Q: The target is flavodoxin from an unclassified Limosilactobacillus.

Target sequence: MANQQLILYFSYSGHTKKMADELGRQLDGATEVEIKTQKPYPKDYNQALGVSHLEYSNQLLPNLSNETITNMADYQQIFVGFPIWKFSVPMAVVSFLNDYDLMGKDLYIFDSYDFSTQNNSRRDLKDFLNLTVKDELSIQSANTLHPAELIAQWLKQNKINAK

Starting minibinder: MKLTDEQWNRLAAIAYDFQEMALSIVLGVSGPSARKLKGITREDALTGARLFVKVLRKLREKVDPEDREALDRIISIVEYVIEMLE

This is the structural model for those sequences.
Amino acid sequence: MANQQLILYFSYSGHTKKMADELGRQLDGATEVEIKTQKPYPKDYNQALGVSHLEYSNQLLPNLSNETITNMADYQQIFVGFPIWKFSVPMAVVSFLNDYDLMGKDLYIFDSYDFSTQNNSRRDLKDFLNLTVKDELSIQSANTLHPAELIAQWLKQNKINAK
Amino acid sequence: MKLTDEQWNRLAAIAYDFQEMALSIVLGVSGPSARKLKGITREDALTGARLFVKVLRKLREKVDPEDREALDRIISIVEYVIEMLE
């Protein structure tokens, strides 16, 4: 039934995972799926930024190790979480979404940033995948330890039923 | 001292430009990003990165303590660039 909620997230250092887990707790009954690349990003953050830069600059879609979601039609609201890498959505997220027809679904994004608020993610999701985002929640990484109030306010602003 | 969002964005952009330049020089990466700073030698890039770290470290002394970790992450990006180019 096309009224279920899906939380998709890519997390490198755990900040996005904490946001996704809290969102799942508040939505009650949402399915959570972690986007996993076949080849892990380097553990050294600066090396991972280098890989991310090459992927973004050349629009290279990394291979994923995720199983295909076969019940995508059941989800009407889709929440996509990621760290903002070099001012935009990581190409791992683009790679995942590229495999699905999301026409007519309510797409929301939640992301984290360290020190720069520059964020081209909505532009790039539209340009790369023709996806229109209904709303975006951006949280500075230091605040992802206790994201509950920000998430609750965001869900209320979007009139999304929560637990 | 508090930096504005625009100042943080500019510092990040400069650090990322150094990283892009270093990757282009060291790994021979081709593509749109490899053309950003045409005519810049390895020595020029190294000199610029070292100067930028010096400026960032002076700025670190002036920013509020709670912002120093974020600034250290930017410094770390540029120090890695220096390591790649040396």

A: Every structure and binding outcome here is predicted, not measured.

Q: In the binder's first helix, N9 hydrogen-bonds to target S116, T117 and the backbone of Q118. What happens to binding with the replacement N9H?

A: Predicted binding increases, and N9H joins the parent sequence, the best design so far. The histidine gives up those hydrogen bonds and rests against target F87 and Q118, while binder D5 gains contact with target S116 and hydrogen bonds to T117. A ring probably suits the aromatic F87, with D5 taking over the polar work.

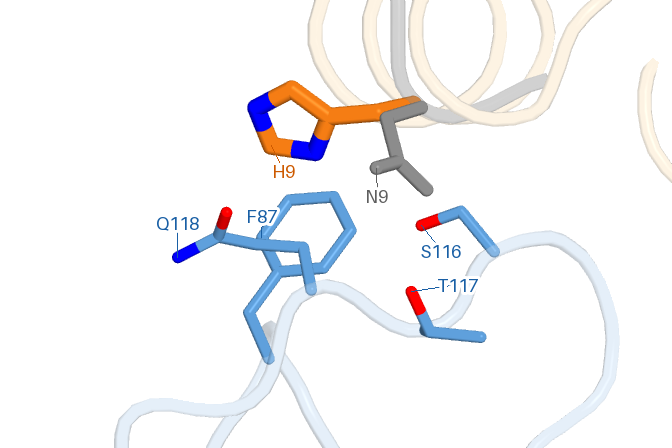
N9H near target F87, S116, T117 and Q118, with the old side chain gray, the new one orange and target residues blue. In every panel, a dashed line is a polar contact in that particular model; the text counts only contacts that most of the models share.

Q: Binder E20, further along helix 1, forms a salt bridge with target K86 and a hydrogen bond to S57. Is the design a worse binder after E20M?

A: No, it is predicted to bind about the same, so the parent sequence keeps E20. Methionine loses both polar links and lies against target H53, and binder D5 adds a hydrogen bond to target S116. The new packing may offset what is lost.

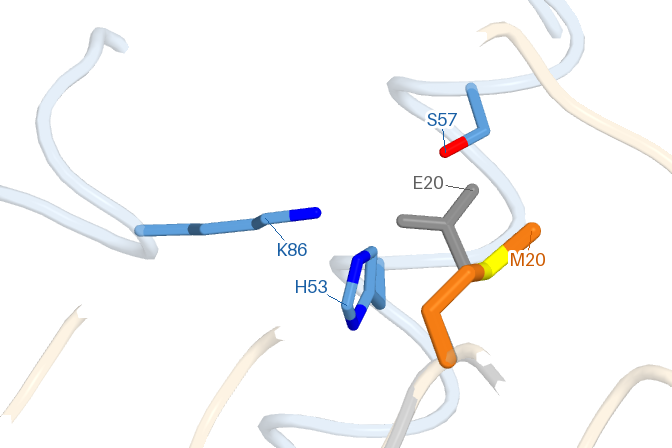
E20M beside target H53, S57 and K86.

Q: Binder D5, early in helix 1, touches target S116 and hydrogen-bonds to both the side chain and backbone of T117. Does D5E improve the fit?

A: No, predicted binding worsens sharply. Glutamate still hydrogen-bonds to target T117 but misses its backbone, and binder A70 loses contact with target F115. Since the charge is unchanged, the extra methylene probably puts the carboxylate out of register with this loop.

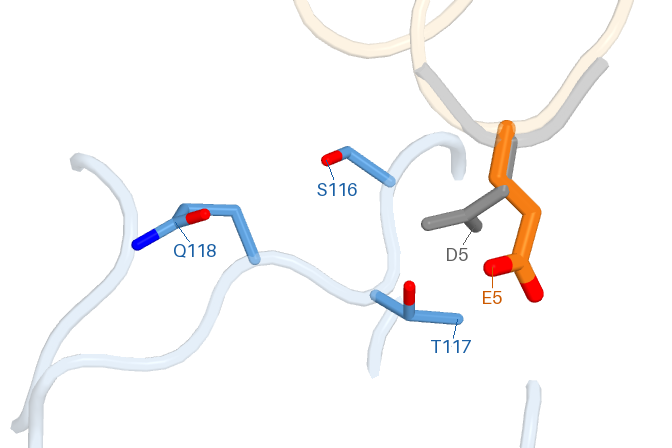
D5E beside target S116, T117 and Q118.

Q: Binder Y16, in the middle of helix 1, lies against target H53, K86 and F87. What does Y16T do to binding?

A: Predicted binding drops steeply. The binder has no reliable placement on the target, so there are no new contacts to interpret. A small, beta-branched threonine probably cannot fill the space the tyrosine ring occupies.

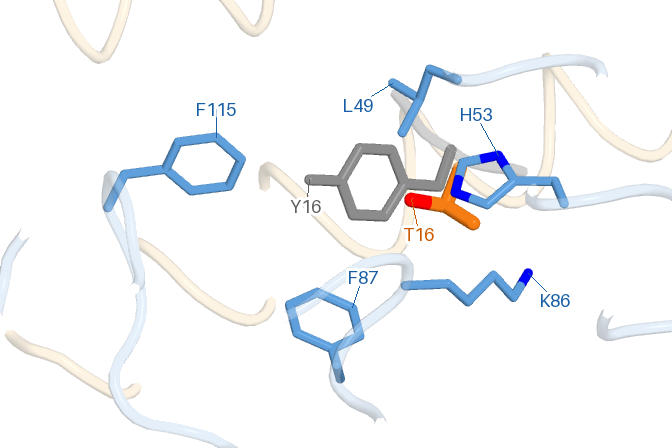
Y16T among target L49, H53, K86, F87 and F115.

Q: Back at binder E20, with its links to target K86 and S57, is E20Q a worse binder than the parent sequence?

A: Yes, it is predicted to bind worse. Glutamine trades those links for contact with target H53. Binder E6 gains a hydrogen bond to target Q118, but binder Y16 and Q19 lose target H53, and binder L23 loses target G50. Methionine is tolerated without the salt bridge, so these neighboring losses may matter more than the missing charge alone.

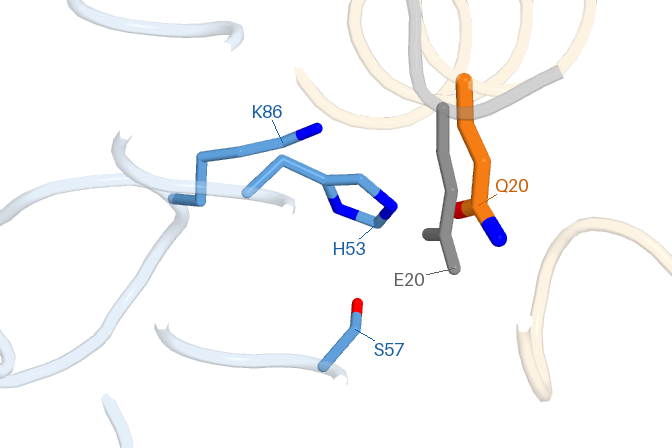
E20Q beside target H53, S57 and K86.

Q: V29 sits in a binder loop and touches target L54. Does V29I make the surfaces more complementary?

A: No, modelled binding is essentially unchanged, and V29 stays. Though larger, isoleucine only grazes target L54, while binder E20 picks up contact with target H53. This loop contact seems to contribute little.

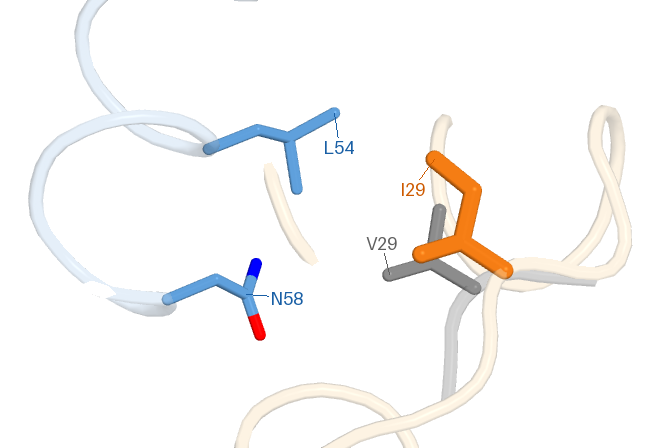
V29I near target L54 and N58.

Q: Suppose threonine replaces binder D5, the partner of target S116 and T117. How does binding respond to D5T?

A: Computed binding falls a long way, and no dependable bound arrangement emerges. Threonine can form hydrogen bonds, but its neutral hydroxyl probably cannot reproduce the reach and geometry of the aspartate carboxylate.

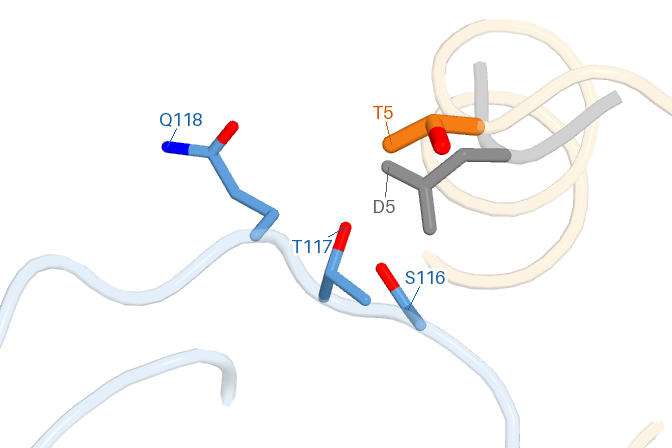
D5T beside target S116, T117 and Q118.

Q: Is the binder worse off with Y16P, which replaces the ring lying against target H53, K86 and F87?

A: Yes, it is predicted to bind far worse, and its position on the target is uncertain. Proline removes the aromatic surface, as threonine does. It also lacks a backbone amide hydrogen and may distort helix 1.

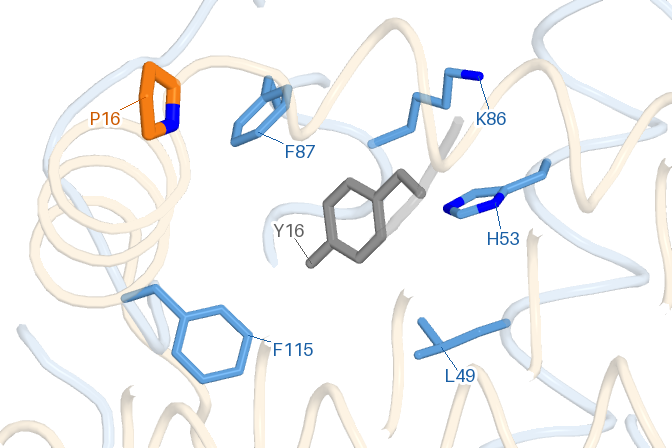
Y16P laid onto the parent sequence's pose, with target L49, H53, K86, F87 and F115.

Q: In binder helix 4, S76 hydrogen-bonds to target N46 through both its side chain and its backbone. Does S76E improve the interface?

A: No, predicted binding is about level, so S76 remains. Glutamate only brushes target N46. Elsewhere, binder P32 touches target N58 and binder S33 hydrogen-bonds to it, while binder V29 leaves target L54. The gains and losses may roughly cancel.

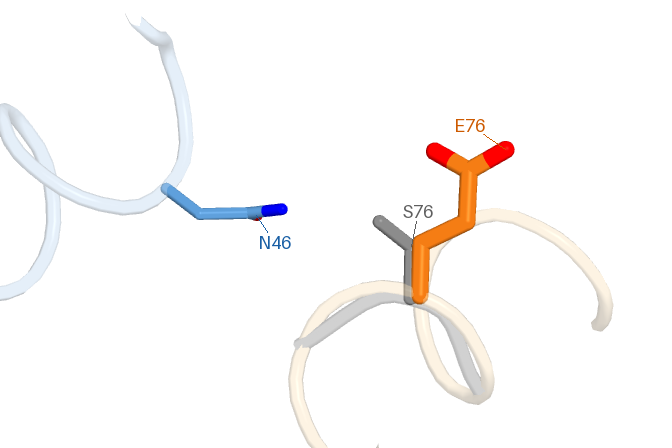
S76E beside target N46.

Q: What happens to binding if E20R reverses the charge of the binder residue paired with target K86 and S57?

A: Predicted binding decreases greatly, with no trustworthy pose to inspect. Arginine would bring a long, positive side chain close to target K86. Repulsion or crowding could explain why it fares worse than either neutral replacement.

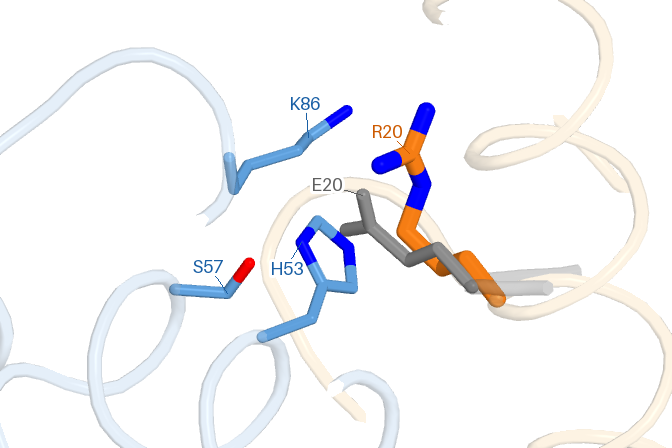
E20R beside target H53, S57 and K86.

Q: D5G removes the binder side chain that meets target S116 and T117. Is the result worse than the parent sequence?

A: Yes, it is expected to bind much worse. Glycine makes no consistent contact with the target and may also loosen the helix. Taken with glutamate and threonine, this suggests that the target loop needs a carboxylate at aspartate's particular reach.

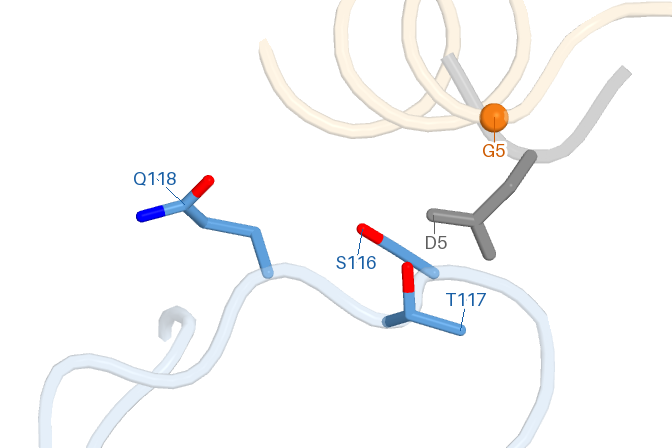
D5G beside target S116, T117 and Q118.

Q: Binder I74, in helix 4, rests on target F115. Does I74S give a better match?

A: No, computed binding worsens severely, and the binder cannot be placed with confidence. A small, polar serine probably leaves a gap in the hydrophobic surface that receives F115, and it may weaken the binder's own core as well.

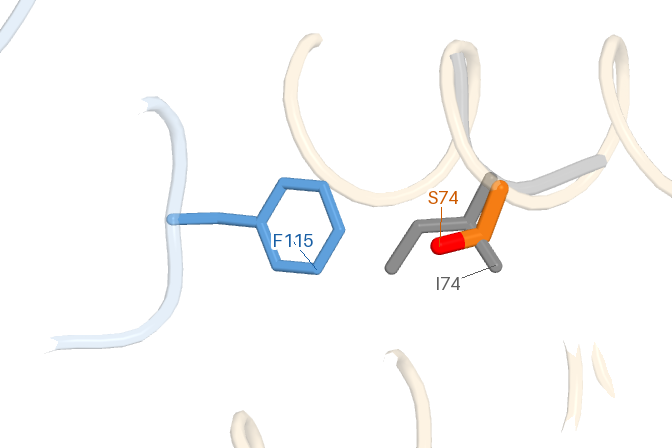
I74S beside target F115.

Q: Binder W8 meets that same target F115 from helix 1. What happens to binding with W8L?

A: Predicted binding decreases. Leucine makes only glancing contact with target F115 and S116, and binder V29 loses target L54. It is still hydrophobic, but probably too small to cover F115 as the broad indole ring does.

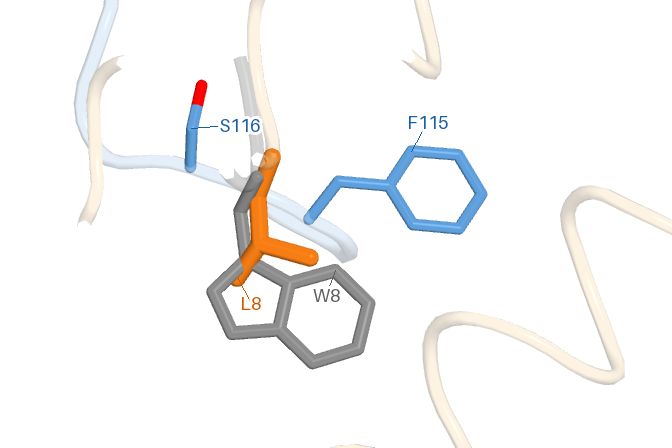
W8L near target F115 and S116.

Q: This step returns to binder I74 and its contact with target F115. Does I74L make a worse binder?

A: No, modelled binding is about the same, and the parent sequence keeps I74. Leucine maintains the contact, binder Y16 gains target L49 and F115, and binder V29 loses target L54. Set beside serine, this suggests that hydrophobic bulk matters more here than exact branching.

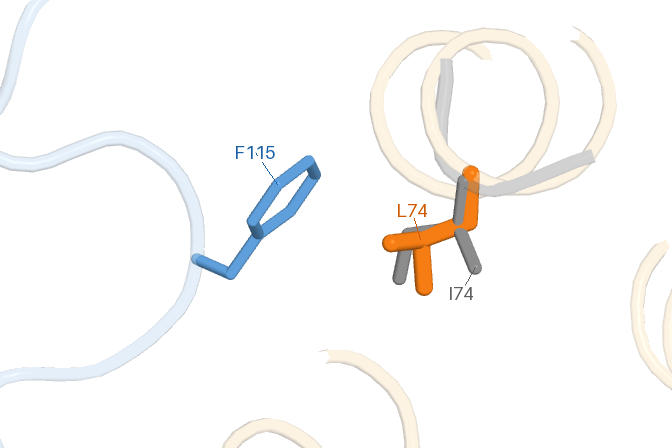
I74L beside target F115.

Q: Does Y16I improve complementarity where the binder's tyrosine meets target H53, K86 and F87?

A: No, predicted binding becomes much weaker. Isoleucine still touches target K86 and F87 but no longer H53. Hydrophobic character alone appears insufficient: like threonine and proline, it lacks the long, flat ring that seems to fit here.

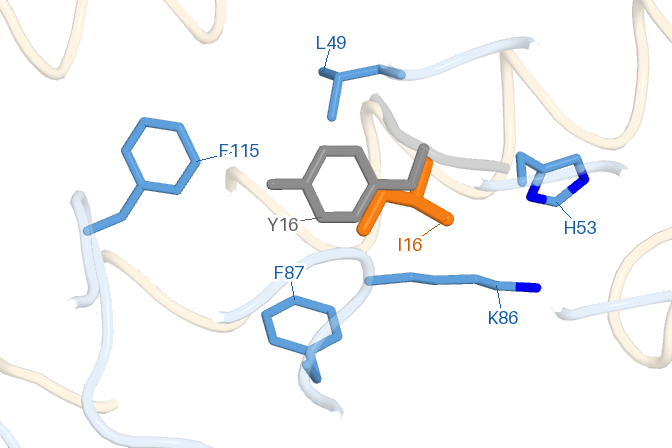
Y16I among target L49, H53, K86, F87 and F115.

Q: Binder Q19, in helix 1, lies over target L49 and G50 and hydrogen-bonds to H53 and the backbone of N46. What does Q19F do to binding?

A: Predicted binding increases greatly, and Q19F enters the parent sequence. Phenylalanine keeps the contacts with target L49 and G50 and gives up the hydrogen bonds. Binder D5 gains hydrogen bonds to target S116, which binder H9 now touches too. Meanwhile binder Y16, E20 and L23 lose their respective links to target H53, S57 and G50. A glycine next to a leucine leaves a shallow, nonpolar patch on the target helix, which a flat ring probably covers better than an amide.

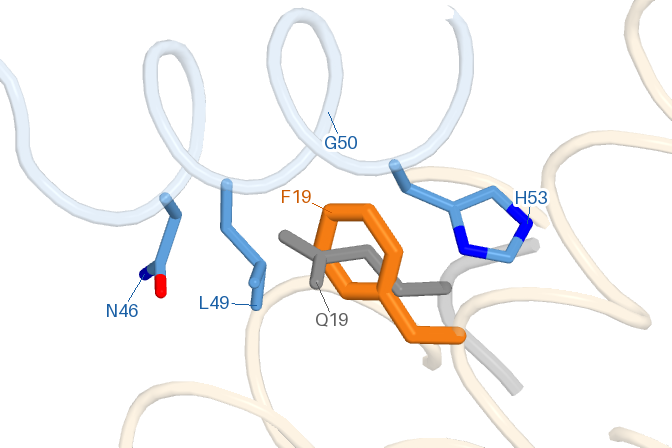
Q19F near target N46, L49, G50 and H53.

Q: Binder A70, in helix 4, also touches target F115. Is A70I a worse binder than the updated parent sequence?

A: No, it is predicted to bind about as well, so A70 stays. Isoleucine contacts target F115, but binder W8 no longer does. The larger side chain may simply substitute one contact for another around the same ring.

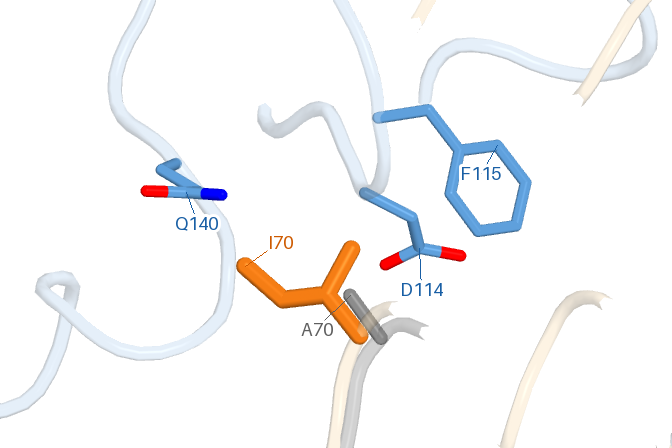
A70I near target D114, F115 and Q140.

Q: Which design is best overall?

A: It is the starting binder with N9H and Q19F. It is predicted to bind far better than the start, and its interface is modelled with confidence.

Final sequence: MKLTDEQWHRLAAIAYDFFEMALSIVLGVSGPSARKLKGITREDALTGARLFVKVLRKLREKVDPEDREALDRIISIVEYVIEMLE

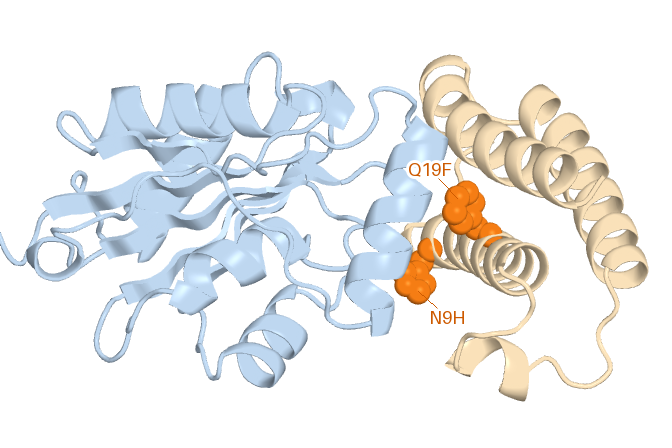
The whole final complex, with the target pale blue, the binder pale orange and the side chains from N9H and Q19F as orange spheres.

Q: What does this target want from a binder?

A: The predictions favor hydrophobic and aromatic cover for target F87 and F115 in the loops, and for L49 and G50 on the helix. That means phenylalanine at binder position 19 over the helical patch, tyrosine at 16 against target K86 and F87, and histidine at 9 beside F87, which binder A12 and A13 also touch. Around target F115, they favor a broad tryptophan at binder position 8 and isoleucine or leucine at 74, while 70 accepts alanine or isoleucine.

Among polar contacts, they favor aspartate at binder position 5, hydrogen-bonded to target S116 and T117. Binder position 20 does about equally well with glutamate paired to target K86 or methionine against target H53. Binder positions 29 and 76 tolerate the replacements tried, without benefit.

The predictions argue against lengthening or removing the carboxylate of binder D5, exchanging the rings of Y16 or W8 for smaller side chains, and making I74 small and polar. They also disfavor glutamine at binder position 20, and more strongly arginine, whose positive charge would face target K86.